The starting design was an antibody Fv, a heavy chain (HC) paired with a light chain (LC), modelled against the phosphocarrier protein HPr from Bacillota.

Target sequence: MITTTVTLIFPEGMHARPASELVKLAGKFNSEIRIGQNGKFANAKSILGLMSLGIAGGTPITIECDGQDETEAMEKVSRFLTETA

Starting design: VH: EVQLQESGPSLVKPSQTLSLTCSVTGDSVTNGYWSWIRKFPGNKLEYMGYINYRGVTAYHPSLKSRISITRDTSKNQYYLQLNSVTTEDTATYYCARLRLGYWGQGTSVTVSS VL: DIVLTQSPATLSVTPGDSVSLSCRASQSVDIDLHWYQQKSHESPRLLIKYTEQLHSGIPSRFSGSGSGTDFTLSINSVETEDFGMYFCQQDFLGRDTFGGGTKLEIK

Predicted complex (target, then binder):
């Protein structure tokens, strides 16, 4: 498993549009992908899970990637969460 | 390939502490989430808890007062301790890298006087 | 405390039959439902994760479907090695629970 902490780029936080796009991206990987803040984690492949976290834009979030493709998953997910489209 | 193997006593007396070891090969216990699960007579499964890469533990609410999960990173092992056992704790105990689908073989524990 | 209810409790079939096993959650778990097989004297084996994603090395005769509260494991043309217990498990927001299981047995 690999983990990193990044600052969430989306000003609206983990709302429906960013969550929907993250779910699509995360679904391409076999690895377990979770994101969280303050010890609360959600599955990045679950839109309801992601939206329930209430993460505000511009705040630090932790990414956990765990599995055979964890390195590629981390690269793509962290880039999505930290780079403007 | 990750492999897990449980070890410990097969018989424990009521009111004593059950102590089990999970030996891990193929990955480090400091890498991910490491769980304990038990299967009761009658084929019922119960998630007991985990220890994760930061050493943070989480336990099933019904077990909070009696359960402890710890690890020894130098031996690549993690442990279950269940205090004040009763006959209701008779079960097969599994260690697991649960979300990746790796399970130990299971160890049968009977609580009996 | 999400309760998973599996039905039927026991399913008797002949090899070659196709079957469906039901798992119902007491509240939505979105897609966070997983399926395990446990044969006699063996450890549980992960079959399907996230409702429909076949785990590595699992035969394609296994498939999963559903969402929210209603989930199905399907086995197309049951083989003799498929007999045993089947459990659903959810981990929505990190609160793991297991279903009561379905026993698949030879008729």
């Amino acid at each position: 498993m690999i983990t990193t902490t990044v600052t969430l780029i989306f000003p609206e936080g983990m709302h429906a549009r960013p969550a929907s796009e993250l779910v699509k991206l995360a679904g391409k990987f076999n690895s377990e992908i979770r994101i969280g803040q303050n010890g609360k984690f959600a599955n990045a492949k679950s839109i309801l899970g992601l939206m329930s976290l209430g993460i505000a834009g511009g705040t630090p979030i932790t990414i956990e990637c765990d599995g055979q493709d964890e390195t590629e998953a981390m690269e793509k997910v962290s880039r999505f969460l930290t780079e403007t489209a | 390939e990750v492999q897990l193997q449980e070890s410990g006593p097969s018989l424990v007396k009521p009111s004593q502490t059950l102590s089990l070891t999970c030996s891990v090969t193929g990955d480090s216990v400091t890498n991910g989430y490491w769980s304990w699960i038990r299967k009761f007579p009658g084929n019922k499964l119960e998630y007991m808890g985990y220890i994760n890469y930061r050493g943070v533990t989480a336990y099933h609410p019904s077990l909070k007062s009696r359960i402890s999960i710890t690890r020894d990173t130098s031996k690549n092992q993690y442990y279950l301790q269940l205090n004040s056992v009763t006959t209701e704790d008779t079960a097969t105990y599994y260690c697991a890298r649960l979300r990746l689908g790796y399970w130990g073989q299971g160890t049968s524990v009977t609580v009996s006087s | 405390d999400i309760v998973l209810t599996q039905s039927p409790a026991t399913l008797s079939v002949t090899p070659g039959d196709s079957v469906s096993l039901s798992c119902r959650a007491s509240q939505s778990v979105d897609i966070d439902l997983h399926w395990y097989q446990q044969k006699s004297h063996e450890s549980p084996r992960l079959l399907i994760k996230y409702t429909e994603q076949l785990h590595s090395g699992i035969p394609s005769r296994f498939s999963g479907s559903g969402s929210g509260t209603d989930f199905t494991l399907s086995i197309n043309s049951v083989e003799t090695e498929d007999f045993g217990m089947y459990f659903c498990q959810q981990d929505f927001l990190g609160r793991d629970t297991f279903g009561g299981g379905t026993k698949l047995e030879i008729k």

Residues are numbered sequentially along each chain, not by an antibody scheme. The HC sat on the target's N-terminus and neighbouring strands, reaching Met1, Thr3, Glu64 and Asp66. The LC covered the target's stretch from Ala42 to Gly49, where a strand runs through a loop into a helix. All structures here were predicted, and each edit's effect was inferred from the modelled interface rather than measured.

## Mutant 1: LC Ile31Leu

In CDR-L1, Ile31 rested against the target's loop residues Lys45 and Ser46. Replacing it with leucine was predicted to be very harmful, and the parent sequence was kept. The model could no longer place the antibody with confidence. Leucine has the same size as isoleucine but branches farther from the backbone, so shape probably mattered here beyond hydrophobicity.

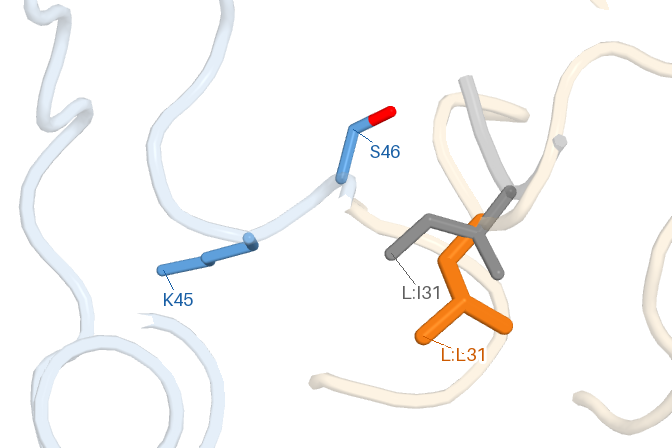
LC Ile31Leu beside target Lys45 and Ser46, with the old side chain gray, the new one orange and target residues blue. In every panel, a dashed line is a polar contact in that particular model; the discussion ignores those that don't recur across predictions.

## Mutant 2: HC Arg97Ile

Arg97, in CDR-H3, formed a salt bridge with target Asp66. With isoleucine there, the design was far less likely to bind, by the model, and the edit was dropped. No reliable binding arrangement emerged. A short, uncharged side chain cannot pair with a carboxylate, which suggests that the salt bridge helped anchor the HC.

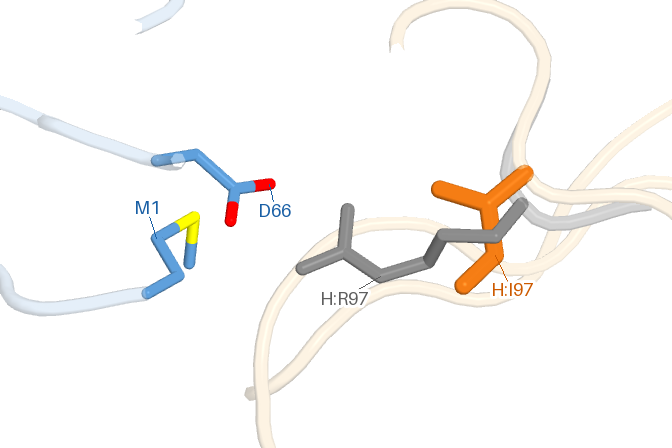
HC Arg97Ile laid onto the parent's pose, with target Met1 and Asp66.

## Mutant 3: LC Asp32Tyr

Asp32 of CDR-L1 lay against target Asn43 and hydrogen-bonded to it. Tyrosine was predicted to be strongly deleterious and was not retained. The complex's geometry became uncertain. The bulky ring may have crowded the site, or simply failed to reproduce aspartate's short polar contact.

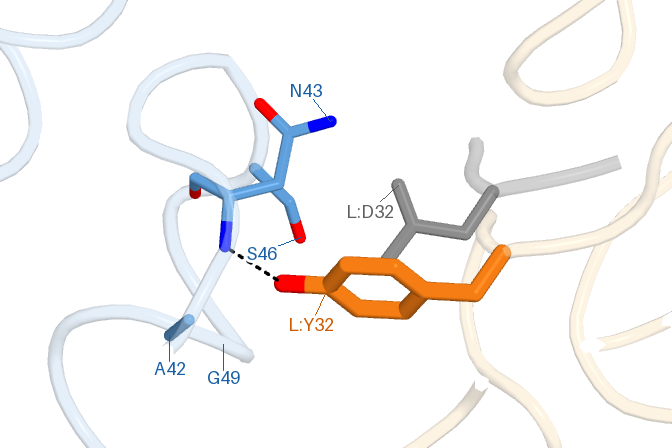
LC Asp32Tyr with target Ala42, Asn43, Ser46 and Gly49.

## Mutant 4: LC Tyr50Gln

The CDR-L2 residue Tyr50 leaned on target Asn43 and Lys45. The change to glutamine was predicted to do great harm, so the parent sequence stood. Again, the model found no convincing placement. Glutamine can hydrogen-bond, but it lacks the broad, rigid face that probably supported this contact.

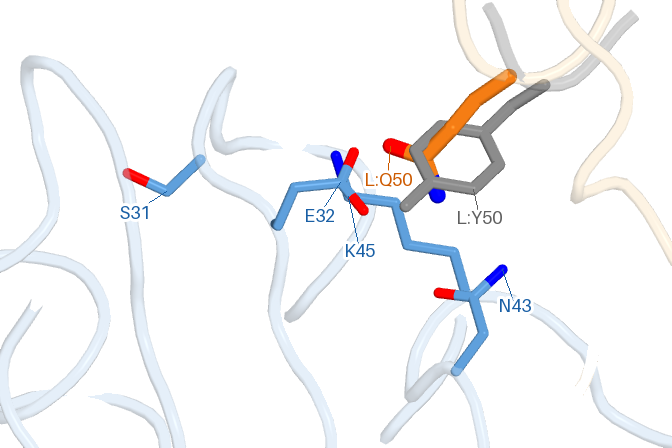
LC Tyr50Gln superimposed on the parent's pose, with target Ser31, Glu32, Asn43 and Lys45.

## Mutant 5: HC Tyr53Ser

Tyr53, in CDR-H2, covered target Met1, Thr3 and Glu64 and hydrogen-bonded to the glutamate. Shrinking it to serine was predicted to be essentially neutral, and the parent sequence was unchanged.

Serine only grazed Met1, while HC Tyr33 left target Arg34 and LC Tyr50 left Lys45. However, salt bridges appeared from HC Arg54 to target Glu64 and from LC Asp91 to target Arg34. These may have offset the losses.

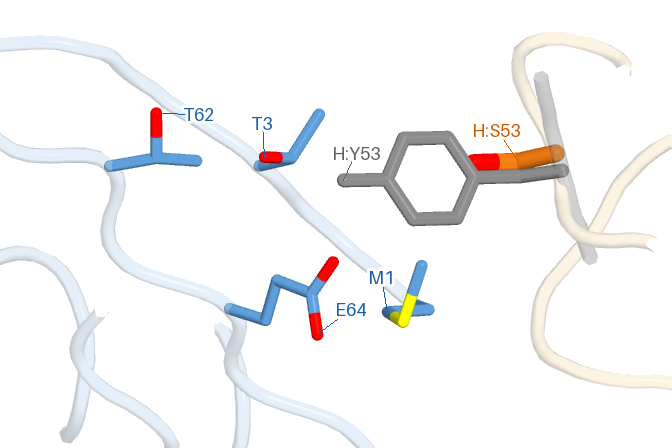
HC Tyr53Ser with target Met1, Thr3, Thr62 and Glu64.

## Mutant 6: LC Lys49Ala

The framework residue Lys49 hydrogen-bonded to target Asn30, including its backbone. Alanine was predicted to be harmless but offered no gain, so lysine stayed. The new residue made no persistent contact. The lost bonds apparently contributed little, perhaps because water satisfies such polar groups about as well.

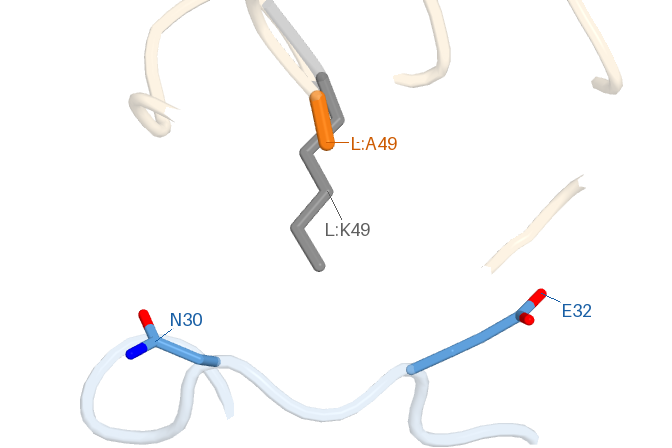
LC Lys49Ala with target Asn30 and Glu32.

## Mutant 7: LC Gly94Asn

Gly94, in CDR-L3, had no lasting contact with the target. Asparagine made the design far more likely to bind, by the model, and this mutant became the parent sequence.

Asn94 hydrogen-bonded to target Arg34, and its backbone paired with that of target Phe41. Arg34 also gained a salt bridge with LC Asp91 and traded contact with HC Tyr33 for HC Arg99. HC Leu100 eased away from target Asp66, and LC Lys49 lost its bond to the Asn30 backbone. Being less flexible than glycine, asparagine may have steadied the loop against the target's strand.

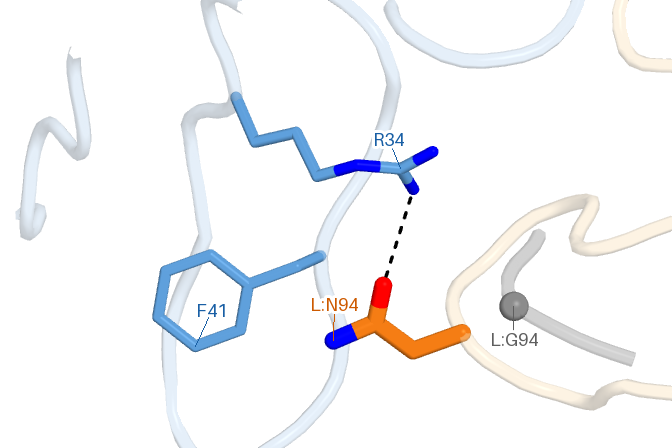
LC Gly94Asn with target Arg34 and Phe41.

## Mutant 8: LC Phe92Trp

Phe92 of CDR-L3 sat on the target's helix at Leu48 and Gly49. Enlarging it to tryptophan was predicted to be deleterious, and the edit was set aside. Tryptophan touched the same residues, but LC Asp30 lost its hydrogen bonds to the backbone of target Ile47 and Leu48. The larger ring probably disturbed that neighbour.

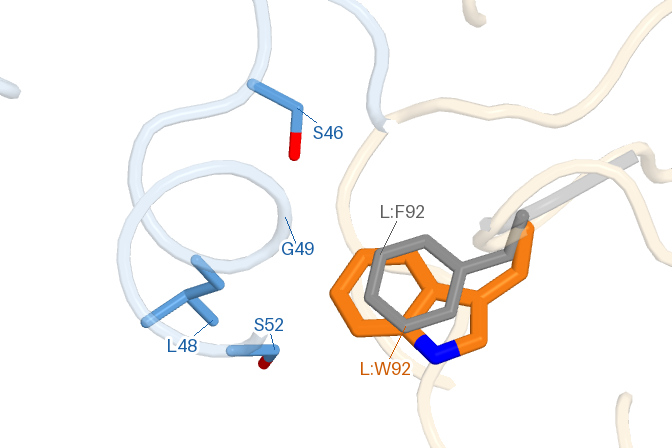
LC Phe92Trp with target Ser46, Leu48, Gly49 and Ser52.

## Mutant 9: HC Leu100Arg

In the parent sequence, Leu100 of CDR-H3 only brushed target Asp66. Arginine was predicted to be helpful and was carried forward. It formed a salt bridge with Asp66, the partner of HC Arg97. A long, positive side chain plausibly suited this acidic spot better than a hydrocarbon did.

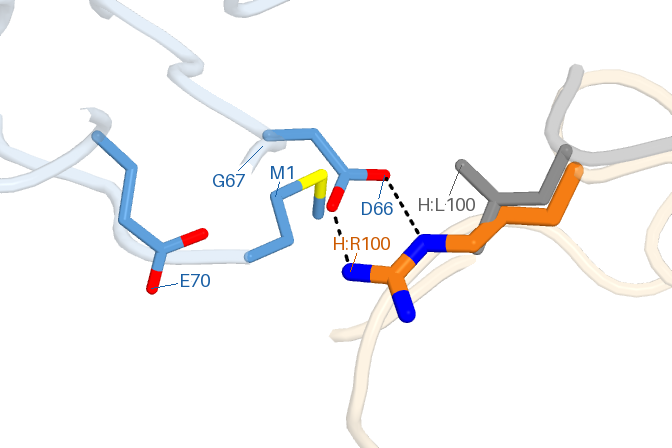
HC Leu100Arg with target Met1, Asp66, Gly67 and Glu70.

## Mutant 10: LC Asp30Phe

Asp30, in CDR-L1, touched target Ser46 and Leu48 and hydrogen-bonded to Ser46 and the backbone of Ile47 and Leu48. The phenylalanine mutant was much less likely to bind, by the model, and was discarded.

The ring settled on target Leu48, Gly49 and Ser52, while LC Phe92 lost its hold on that helix and LC Asp32 lost its bond to Asn43. New contacts elsewhere, including a salt bridge from HC Arg99 to target Glu32, did not compensate. The first turn of a helix exposes backbone NH groups, which aspartate probably capped and phenylalanine cannot.

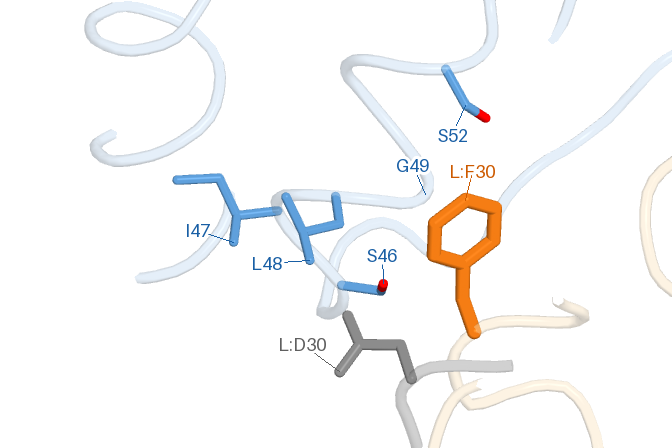
LC Asp30Phe with target Ser46, Ile47, Leu48, Gly49 and Ser52.

## Mutant 11: LC Asp96Tyr

Asp96 lay in CDR-L3 without consistently touching the target. Tyrosine was predicted to be beneficial, and the edit joined the parent sequence. It made no stable contact either, and LC Asn94 lost its hydrogen bond to target Arg34. The contacts do not explain the gain, though an indirect effect on loop shape or charge is possible.

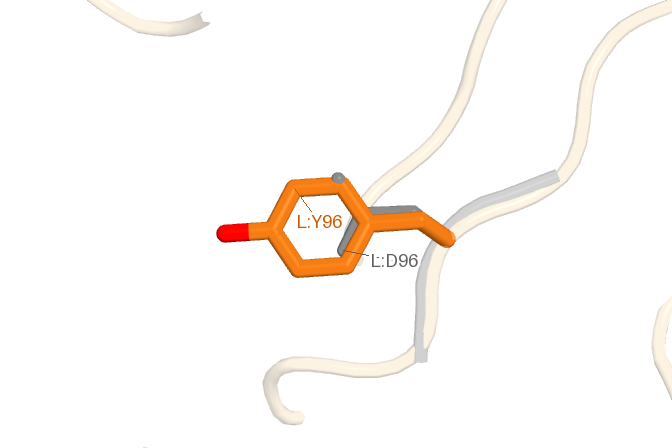
LC Asp96Tyr, with no target residue near enough to be drawn.

## Mutant 12: LC Asn94Gly

Asn94 now lay against target Phe41, still paired with it backbone to backbone. Restoring glycine was predicted to be harmful, so asparagine remained.

Glycine scarcely reached Phe41. HC Arg99 and LC Tyr50 lost contacts with target Arg34, gaining others with Glu32 and Asn43 respectively, and LC Lys49 lost a salt bridge it had acquired with target Glu32. Asparagine thus mattered even without its own bond to Arg34, probably by holding the loop in position.

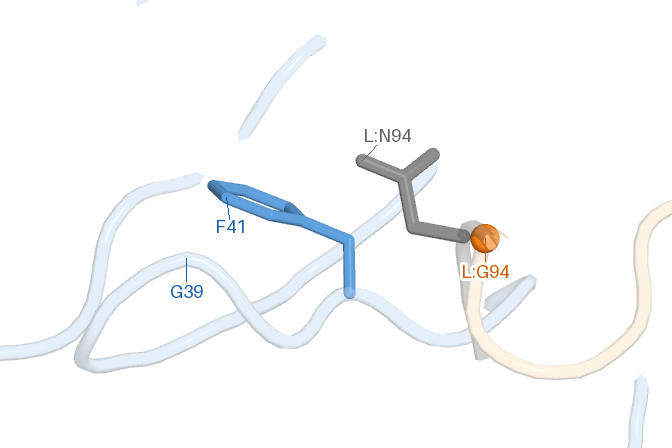
LC Asn94Gly with target Gly39 and Phe41.

## Mutant 13: LC Phe92Tyr

Phe92 still rested on target Leu48 and Gly49. Adding a hydroxyl left the design less likely to bind, by the model, and phenylalanine was retained.

Tyrosine hydrogen-bonded to the backbone of both residues but kept close packing only with Gly49, while HC Asn31 gained contact with target Met1. Together with the tryptophan result, this suggests a snug site that prefers a plain nonpolar ring to extra bulk or polarity.

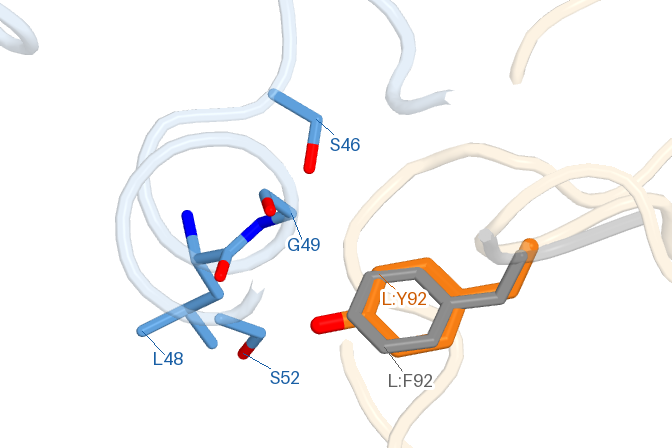
LC Phe92Tyr with target Ser46, Leu48, Gly49 and Ser52.

## Mutant 14: LC Asp32Ala

This edit trimmed the aspartate that hydrogen-bonded to target Asn43. A strongly deleterious effect was predicted, and the parent sequence was kept.

Alanine fell out of contact. LC Tyr50 and Asp91 lost their bonds to target Arg34, and LC Lys49 lost its salt bridge to target Glu32. HC Arg99 paired with that glutamate instead, and LC Tyr50 and Leu93 gained contacts with target Asn43 and Phe41 respectively. Since a small residue also fared poorly, crowding alone seems an insufficient explanation for this position.

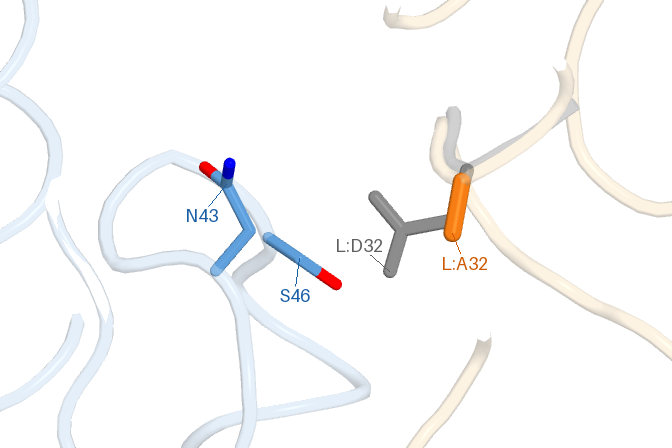
LC Asp32Ala with target Asn43 and Ser46.

## Mutant 15: LC Asp32Gly

Here the side chain contacting target Asn43 was removed altogether. The edit was predicted to be very harmful and was not adopted.

Glycine made no lasting contact, and HC Arg99 again replaced LC Lys49 at target Glu32. HC Tyr33 gained contact with target Met1, but hydrogen bonds were lost from HC Arg54 to target Thr5 and from LC Asp30 to the Leu48 backbone. Tyrosine, alanine and glycine all lack the carboxylate, whose bond to Asn43 probably helped align the wider interface.

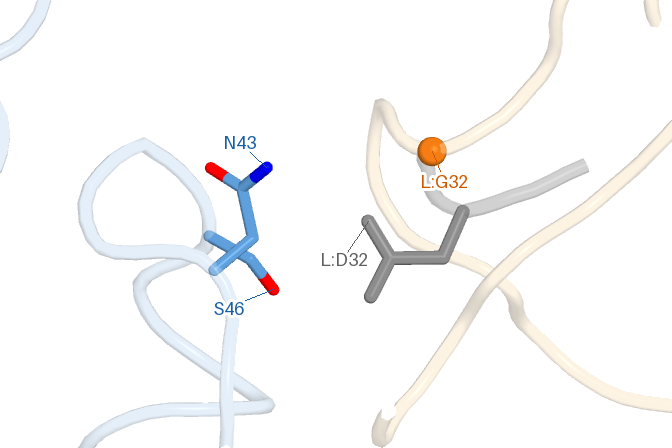
LC Asp32Gly with target Asn43 and Ser46.

## The final design

The best design was mutant 11, which combined LC Gly94Asn, HC Leu100Arg and LC Asp96Tyr. Its interface was modelled with confidence, and it was predicted to be far more likely to bind than the starting design.

Final sequence: VH: EVQLQESGPSLVKPSQTLSLTCSVTGDSVTNGYWSWIRKFPGNKLEYMGYINYRGVTAYHPSLKSRISITRDTSKNQYYLQLNSVTTEDTATYYCARLRRGYWGQGTSVTVSS VL: DIVLTQSPATLSVTPGDSVSLSCRASQSVDIDLHWYQQKSHESPRLLIKYTEQLHSGIPSRFSGSGSGTDFTLSINSVETEDFGMYFCQQDFLNRYTFGGGTKLEIK

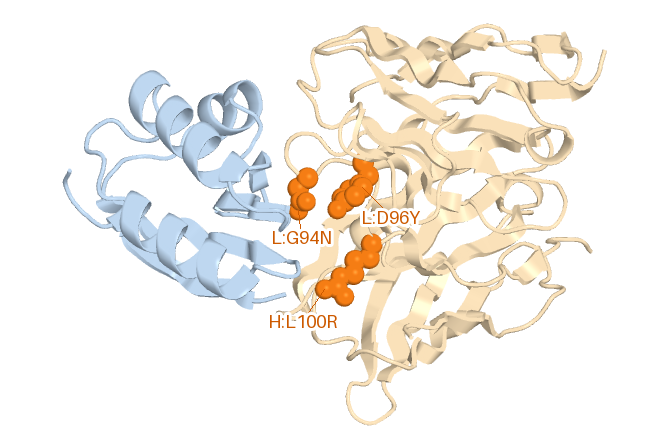
The final complex, with the target pale blue, the binder pale orange and side chains that differ from the start as orange spheres.

## What the predictions favored

On the LC, the predictions favored aspartate at 30, facing the start of the target's helix, and at 32, facing target Asn43. They preferred β-branched isoleucine at 31 against target Lys45, tyrosine at 50, and phenylalanine at 92 over target Leu48 and Gly49. Asparagine was favored at 94, beside the strand carrying target Phe41, and tyrosine at 96 helped for reasons that remained unclear. On the HC, arginines at 97 and 100 suited target Asp66.

HC Tyr53 and LC Lys49 tolerated smaller residues, although both were tested only in the starting design. The changes to avoid, by the model, were removing either CDR-L1 carboxylate or the charge at HC 97, moving the branch at LC 31, losing the ring at LC 50, enlarging the ring or adding a hydroxyl at LC 92, and returning LC 94 to glycine.